The target is an SRPBCC family protein from bacteria.

Target sequence: MAGITVGTTIDATPEQVWDVVGVVADHVDWMHDAVAIRFTSATTSGVGTTFDCDTKVGPFRLTDQMEITRWEDARVMGVRHVGMVTGVGEFTLVPTPPGRTEFIWRETLHFPWWMGGPIGATVGGVFLRLIWKRNLRGLKRIVEARSR

Starting minibinder sequence: NKEDEEFVRDMKVGIATAKALIRLIEALKASGDDSPRNRAAIDFITKFVIAVIEIVGNSIDDDLARQ

Modelled complex:
């Protein structure tokens, strides 16, 4: 099990950050590893929404299956991973006045044994942290550009 | 600033990780173990090296494009 937390400070209010993050279909715009998102539920937002995300990083490809388990506008989005990769994930928006937000992305994931066992888990953690930090820099850019 | 320092540190971690994986590949090749399992491990770790280098390069490219 690999627990990973990354974060960034965004020069925008939590509501402004949520205008981007809260549209799940648009996660492909800042998640560089997300190729496609397909909803498998009738809803596209809120608790109980389910979706598949095709993920590609370099030579690695998988489809990540998720269910939204927490949805608190401009505060929290939580998911459960239910496919080949299992675990929980969470975006947390913490207001940091004046007009700023600390965006925190936490994931606790279980990977299949064929993804390298203990060595793969350690290297995978470094790898995922780098990918997700790049994603957060992308999110920061998009949100801050809109907020100017 | 703090985020610039963190970015540089992250890139250094990525490079150090790639270097460590390369040393692991060389150790696995030098082990004398010619099994399919060892060959698969080398192949998988090689893919990790490529992926880490790509994320470092892409992160730097993203940062330069911002300027």
């Amino acid at each position: 099990m690999a627990g990973i937390t990354v974060g960034t400070t965004i020069d925008a209010t939590p509501e402004q950050v949520w205008d981007v993050v809260g549209v799940v279909a648009d996660h492909v715009d800042w998640m560089h590893d997300a190729v496609a998102i397909r909803f498998t539920s009738a809803t596209t937002s809120g608790v109980g929404t389910t979706f598949d995300c095709d993920t590609k990083v370099g030579p690695f490809r998988l489809t990540d299956q998720m269910e939204i388990t927490r949805w608190e506008d401009a505060r929290v989005m939580g998911v459960r991973h239910v496919g080949m990769v299992t675990g929980v994930g969470e975006f947390t928006l913490v207001p940091t006045p004046p007009g700023r937000t600390e965006f925190i992305w936490r994931e606790t994931l279980h990977f299949p044994w064929w993804m390298g066992g203990p060595i793969g888990a350690t290297v995978g953690g470094v790898f995922l942290r780098l990918i997700w930090k790049r994603n957060l820099r992308g999110l920061k850019r998009i949100v801050e550009a809109r907020s100017r | 600033n703090k985020e610039d320092e963190e970015f540089v540190r992250d890139m250094k971690v990525g490079i150090a990780t790639a270097k460590a994986l390369i040393r692991l590949i060389e150790a696995l090749k030098a082990s004398g173990d010619d099994s399919p399992r060892n060959r698969a491990a080398i192949d998988f770790i090689t893919k990790f090296v490529i992926a880490v280098i790509e994320i470092v390069g892409n992160s730097i490219d993203d940062d330069l494009a911002r300027q």

Every structure and outcome described here was computed, and none was measured.

The first candidate put tyrosine in place of Ala51, on the binder's second helix, and the model expected binding to fall sharply. Alanine had rested against the target's Phe60 and Phe127. Tyrosine met the target's Val57, Gly58 and Ile131 instead, and the binder shifted, rearranging contacts along both helices. The ring was probably too large for the space that a methyl group had occupied. The starting design remained the running best.

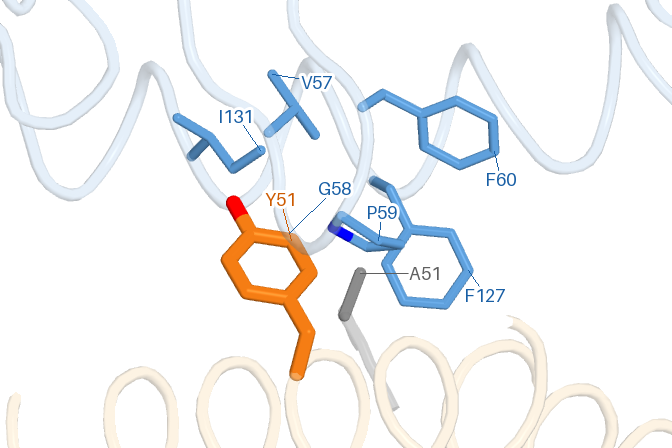
Tyrosine in place of Ala51, with the old side chain gray, the new one orange, and target residues including Val57, Phe60, Phe127 and Ile131 blue. Dashes in these pictures mark polar contacts in a single prediction; the text follows the consensus of the predictions, so the two can differ.

The next candidate combined phenylalanine in place of Asp10, tyrosine in place of Val52 and tryptophan in place of Ile55. Its predicted effect on binding was strongly unfavorable. On the first helix, Asp10 had formed a salt bridge with the target's Lys133. On the second, Val52 had grazed the target's Phe127, while Ile55 had nestled against its Leu130, Ile131 and Arg134. The new binder could not be placed reliably, so crowding by the aromatic rings was only a plausible explanation, and no single mutation could be blamed.

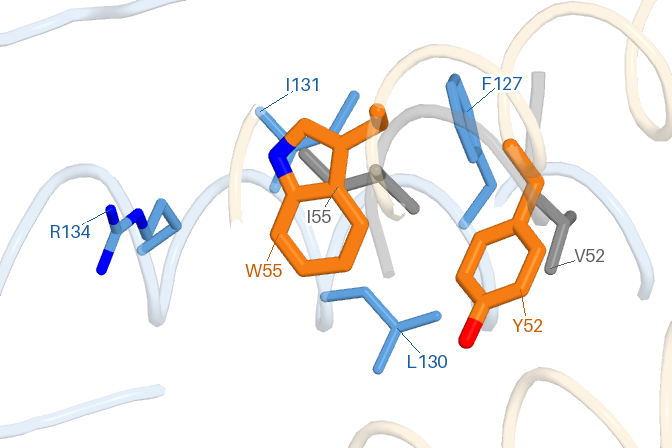
Tryptophan in place of Ile55 and tyrosine in place of Val52, with target residues Phe127, Leu130, Ile131 and Arg134.

For the binder carrying valine in place of Phe48, predicted association was disfavored relative to the running best. From the second helix, phenylalanine had spanned the target's Phe60, Val123 and Phe127. Valine reached only Phe60, and the binder's Thr17 lost contact with the target's Val126. Poorer coverage of this hydrophobic patch was a likely cost in this design.

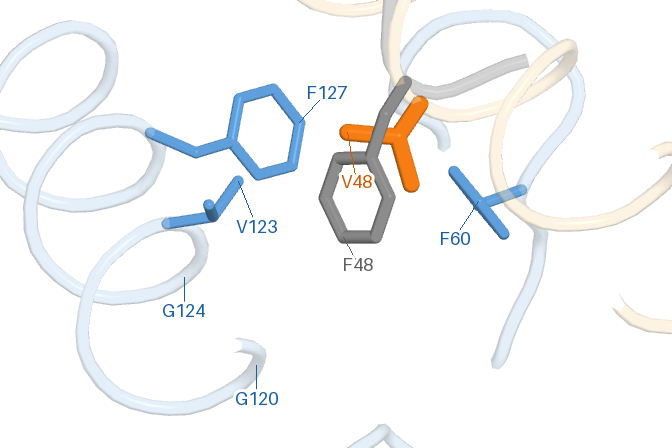
Valine in place of Phe48, with target residues including Phe60, Val123 and Phe127.

With proline in place of Phe7, on the first helix, binding was expected to be much weaker than the running best's. Both residues touched the target's Arg137. Elsewhere, the binder's Ile55 lost the target's Arg134, although other contacts appeared. The backbone offered a better explanation than these exchanges: proline lacks the amide hydrogen used in helical hydrogen bonds, and may have distorted the helix.

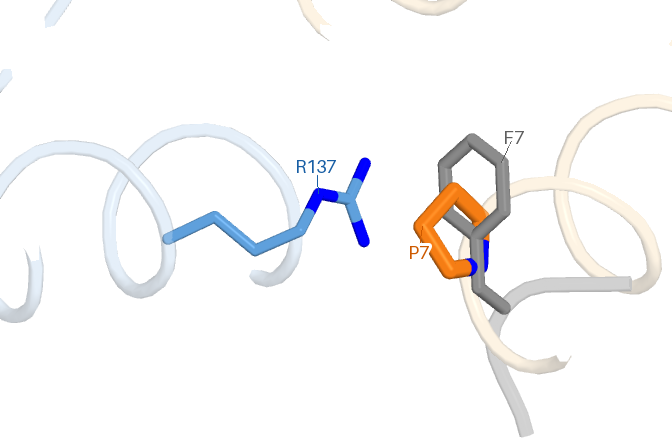
Proline in place of Phe7, with the target's Arg137.

In the variant with isoleucine in place of Phe48, the binder's modelled hold on the target was weaker. Isoleucine kept the target's Phe60 and Val123 but lost its Phe127, which the binder's Val52 now contacted. Like valine, this branched side chain seemed an incomplete substitute for the broad ring in these surroundings, despite being hydrophobic.

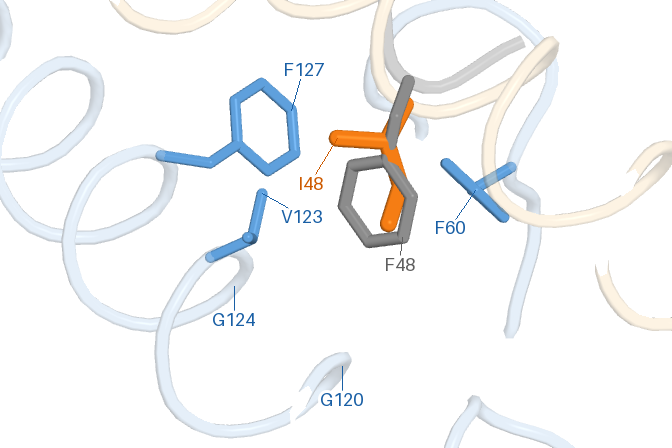
Isoleucine in place of Phe48, with target residues including Phe60, Val123 and Phe127.

For tyrosine in place of Phe7, the model expected binding to hold roughly steady. Tyrosine kept the contact with the target's Arg137 and also lay against its Lys133 and Arg134. The binder's Asp4 gained a salt bridge to that same Arg137, but its Glu6 and Thr17 lost their target partners. Gains and losses may have cancelled, and the mutation was not kept.

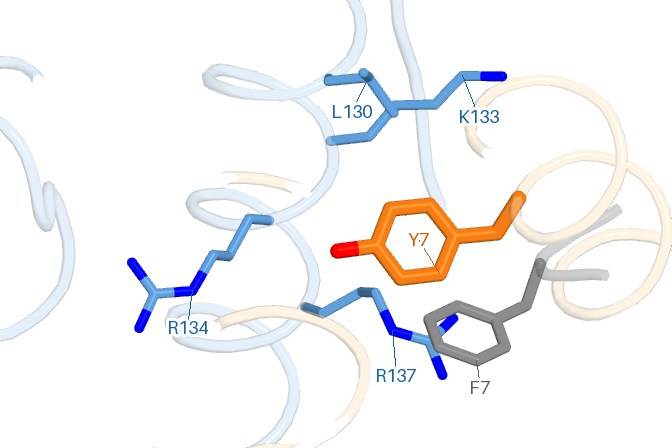
Tyrosine in place of Phe7, with target residues Leu130, Lys133, Arg134 and Arg137.

Tyrosine in place of Glu6, also on the first helix, had essentially no predicted effect on binding. Glutamate had formed a salt bridge with the target's Lys133, whereas tyrosine found no lasting partner. That bridge apparently contributed little, as is common when water competes for both charges. The running best kept its glutamate.

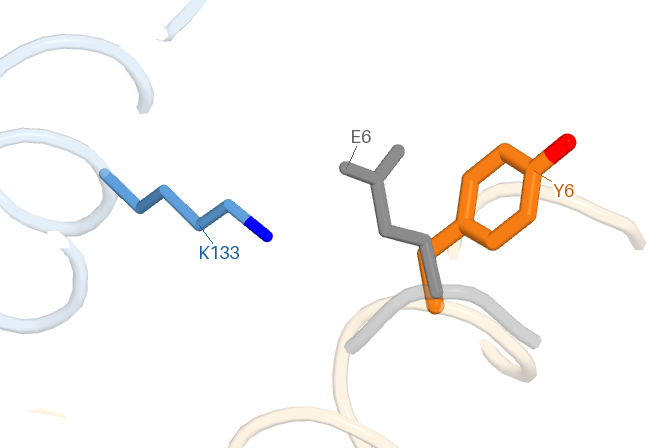
Tyrosine in place of Glu6, with the target's Lys133.

For the binder carrying aspartate in place of Arg66, computed association was on par with the running best. At the end of the second helix, arginine had sat close to the like charge of the target's Arg141, and aspartate turned that pairing into a salt bridge. The better charge match brought no clear benefit, perhaps because helix ends tend to be mobile. The starting design stayed the running best.

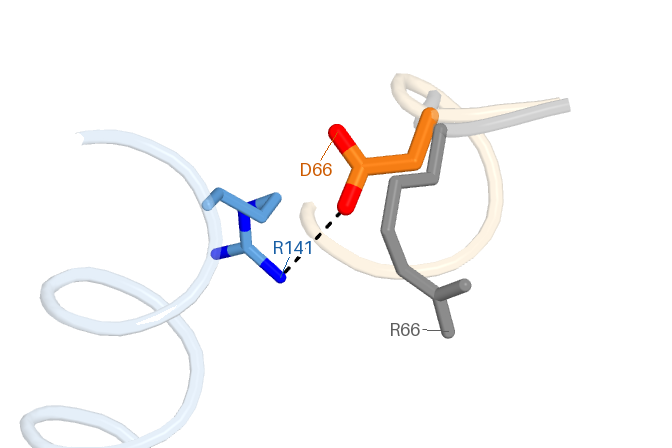
Aspartate in place of Arg66, with the target's Arg141.

Another candidate joined asparagine in place of Gly14, aspartate in place of Asn58 and methionine in place of Asp63. Its binding was expected to be weaker than the running best's. On the first helix, Asn14 settled against the target's Leu130, which glycine had only brushed. On the second, Asp58 added a salt bridge to an existing contact with the target's Arg134, and position 63 remained without a steady partner. However, the binder's Ile55 lost that arginine, and its Thr17 lost the target's Val126. These mixed changes did not reveal which mutation was responsible.

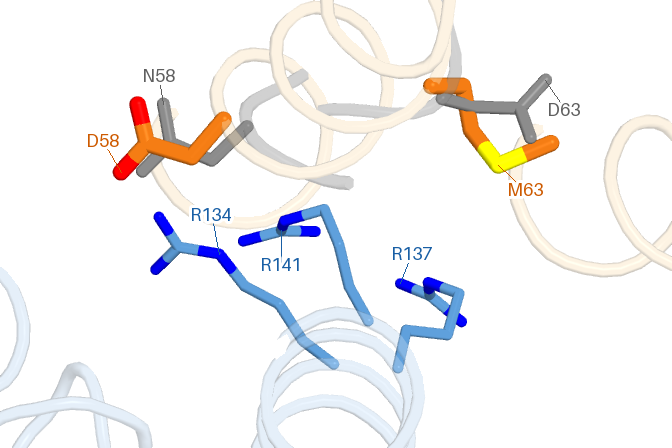
Aspartate in place of Asn58 and methionine in place of Asp63, with target residues Arg134, Arg137 and Arg141.

With isoleucine in place of Ala18, on the first helix, the binder's predicted hold on the target was stronger. Neither residue touched the target consistently, so the contacts did not explain the gain. A larger hydrophobic side chain might have improved packing within the binder itself. This candidate became the running best, and Ile18 was carried forward.

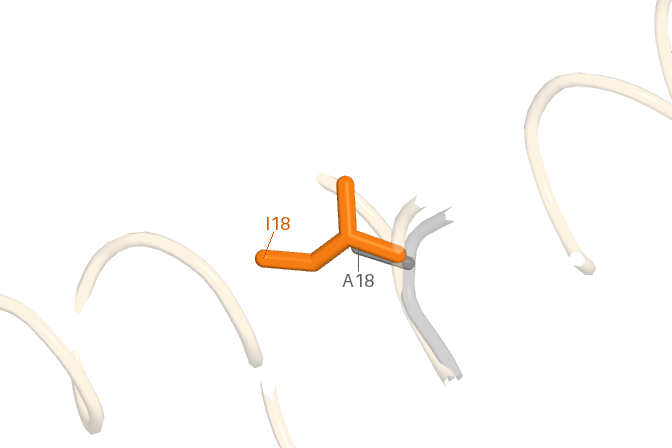
Isoleucine in place of Ala18, with no target residue near enough to be drawn.

For glycine in place of Val52, the model expected binding to rise. Valine had only skimmed the target's Phe127 and Leu130, and glycine stayed marginally in touch with Phe127. Farther away, the binder's Glu3 traded a salt bridge with the target's Lys140 for hydrogen bonds to its Thr8 and the backbone of its Thr9, while the binder's Glu6 and Thr17 lost contacts. Glycine usually destabilizes a helix, but removing bulk here may have let the binder sit more comfortably. Gly52 joined Ile18 in the running best.

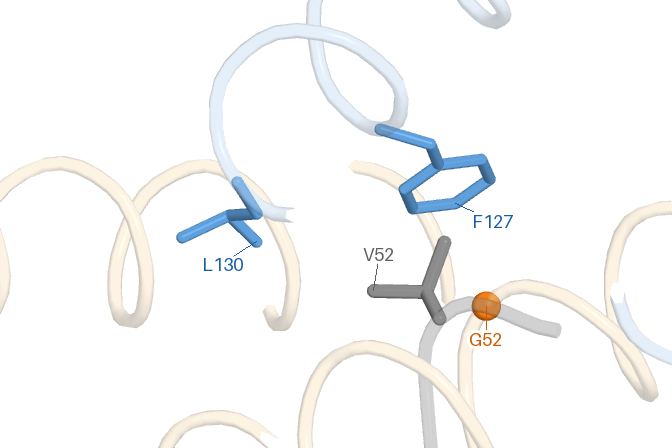
Glycine in place of Val52, with target residues Phe127 and Leu130.

The next candidate carried threonine in place of Phe48, leucine in place of Asp63 and serine in place of Arg66, all on the second helix. The predicted effect on binding was favorable. Thr48 only grazed the hydrophobic patch that phenylalanine had covered, and Leu63 gave up the salt bridge that Asp63 had by then formed with the target's Arg137. Ser66, however, replaced a like-charge encounter with that arginine by a hydrogen bond. The binder's Asp62 also gained a salt bridge to the target's Arg134, and its Ala51 reached the target's Val57.

Relief of repulsion may have helped, although removing Arg66 had made little difference earlier. Alternatively, Ile18 and Gly52 may have made the ring at position 48 dispensable. No mutation could be credited alone, and all three entered the running best.

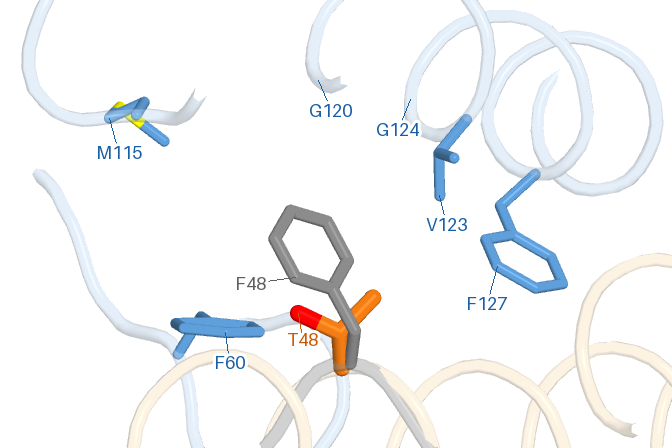
Threonine in place of Phe48, with target residues including Phe60, Met115, Val123 and Phe127.

For the binder carrying threonine in place of Gly14, leucine in place of Ile18 and arginine in place of Gly52, predicted association was strongly disfavored relative to the running best. Ile18 had by now come to rest on the target's Phe127. Leucine lost that contact, Arg52 pressed against the ring instead, and position 14 still made only glancing contacts. The binder's Glu3 also lost its hydrogen bonds to the target's Thr8 and Thr9. A bulky, charged residue at position 52 was a reasonable suspect, given the earlier gain with glycine, but its effect was not isolated.

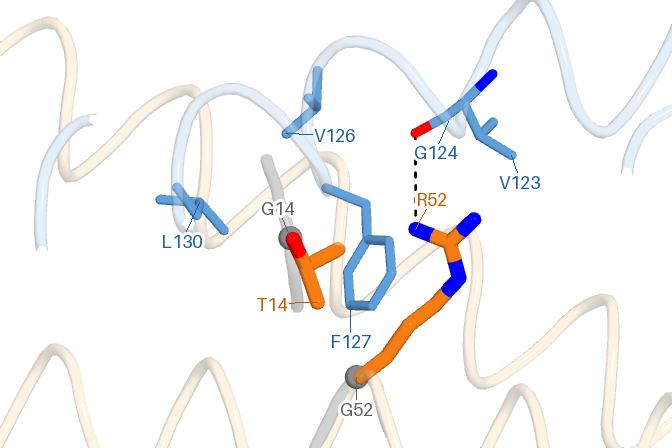
Arginine in place of Gly52 and threonine in place of Gly14, with target residues including Val126, Phe127 and Leu130.

With tryptophan in place of Asp10, binding was expected to be on par with the running best's. Aspartate had formed salt bridges with the target's Arg129 and Lys133 and touched its Leu130. Tryptophan lay against those residues and the target's Val126, while the binder's Glu6 took over the bridge to Lys133. Added packing seemed to offset the lost charge pairing, and the mutation was not adopted.

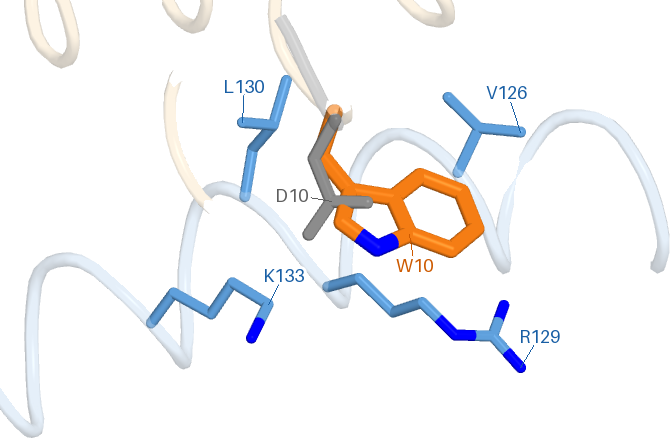
Tryptophan in place of Asp10, with target residues Val126, Arg129, Leu130 and Lys133.

In the variant with valine in place of Leu21, the binder's computed hold on the target was essentially unchanged. Both side chains reached the target's Val123 from the first helix, which suggested that the shorter hydrophobic group was sufficient. The running best retained leucine.

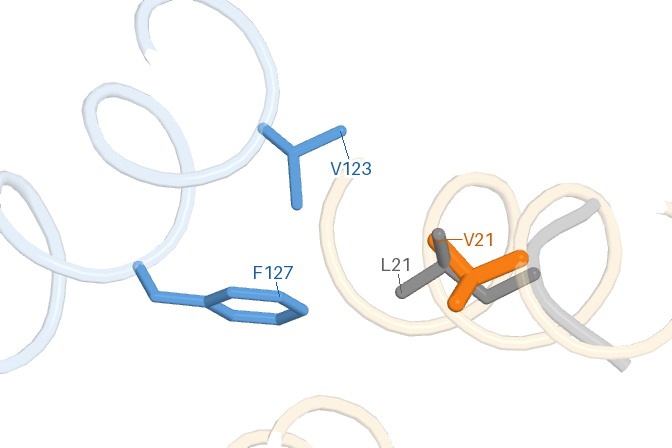
Valine in place of Leu21, with target residues Val123 and Phe127.

For valine in place of Thr17, on the first helix, the model expected binding to stay about level. Valine resembles threonine in shape, with a methyl group where the hydroxyl would be. It preserved the contacts with the target's Val123 and Phe127 and added its Val126. Shape may have mattered more than polarity here, and threonine stayed.

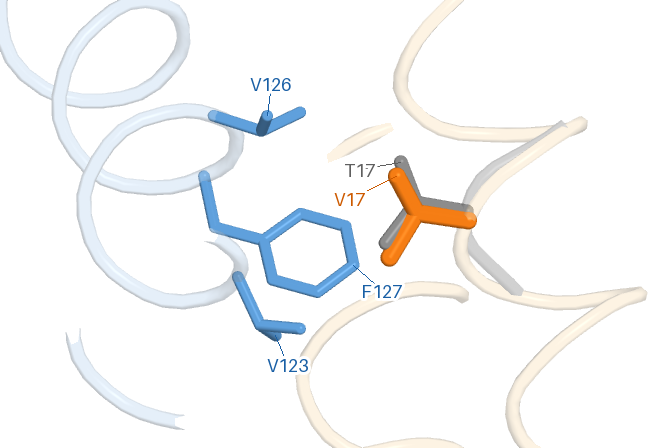
Valine in place of Thr17, with target residues Val123, Val126 and Phe127.

The overall best design carried isoleucine in place of Ala18, threonine in place of Phe48, glycine in place of Val52, leucine in place of Asp63 and serine in place of Arg66. Its predicted binding was far better than the starting design's, and its interface was modelled with confidence.

Final sequence: NKEDEEFVRDMKVGIATIKALIRLIEALKASGDDSPRNRAAIDFITKTVIAGIEIVGNSIDDLLASQ

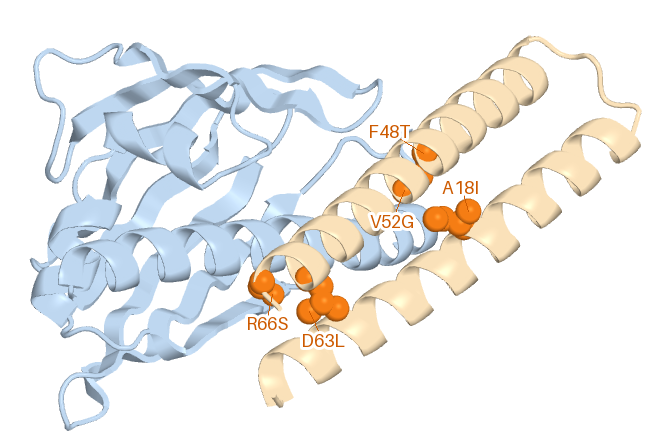
The whole final complex, with the target pale blue, the binder pale orange and the side chains that differ from the start as orange spheres.

Against this target, the predictions favored two helices covering a hydrophobic patch, with polar partners around it. On the binder's first helix, Val13, Thr17, Ile18 and Leu21 covered the target's Val123, Val126 and Phe127. Isoleucine was preferred to alanine at position 18, and valine was tolerated at 17 and 21. On the second helix, Phe44, Lys47, Ile50 and Ala51 gathered around the target's Val57, Pro59 and Phe60, while the binder's Ile55 reached the target's Phe127, Leu130 and Ile131. Small residues were favored at binder positions 51 and 52. Position 48 appeared to depend on context: phenylalanine beat valine and isoleucine at the start, yet threonine was accommodated alongside other mutations.

Along the target's basic stretch from Arg129 to Arg141, the favored binder offered an aromatic ring at position 7, acidic side chains at 4, 10 and 62, and a hydrogen-bonding serine at 66. Its Glu3 reached the target's strand at Thr8 and Thr9. An individual salt bridge was a poor guide, since gaining one at binder position 66 or losing those at 6 or 10 changed predicted binding little. The predictions argued most clearly against proline at position 7 and a large ring at 51 and, less certainly because other mutations came along, against bulky residues at 52 and 55.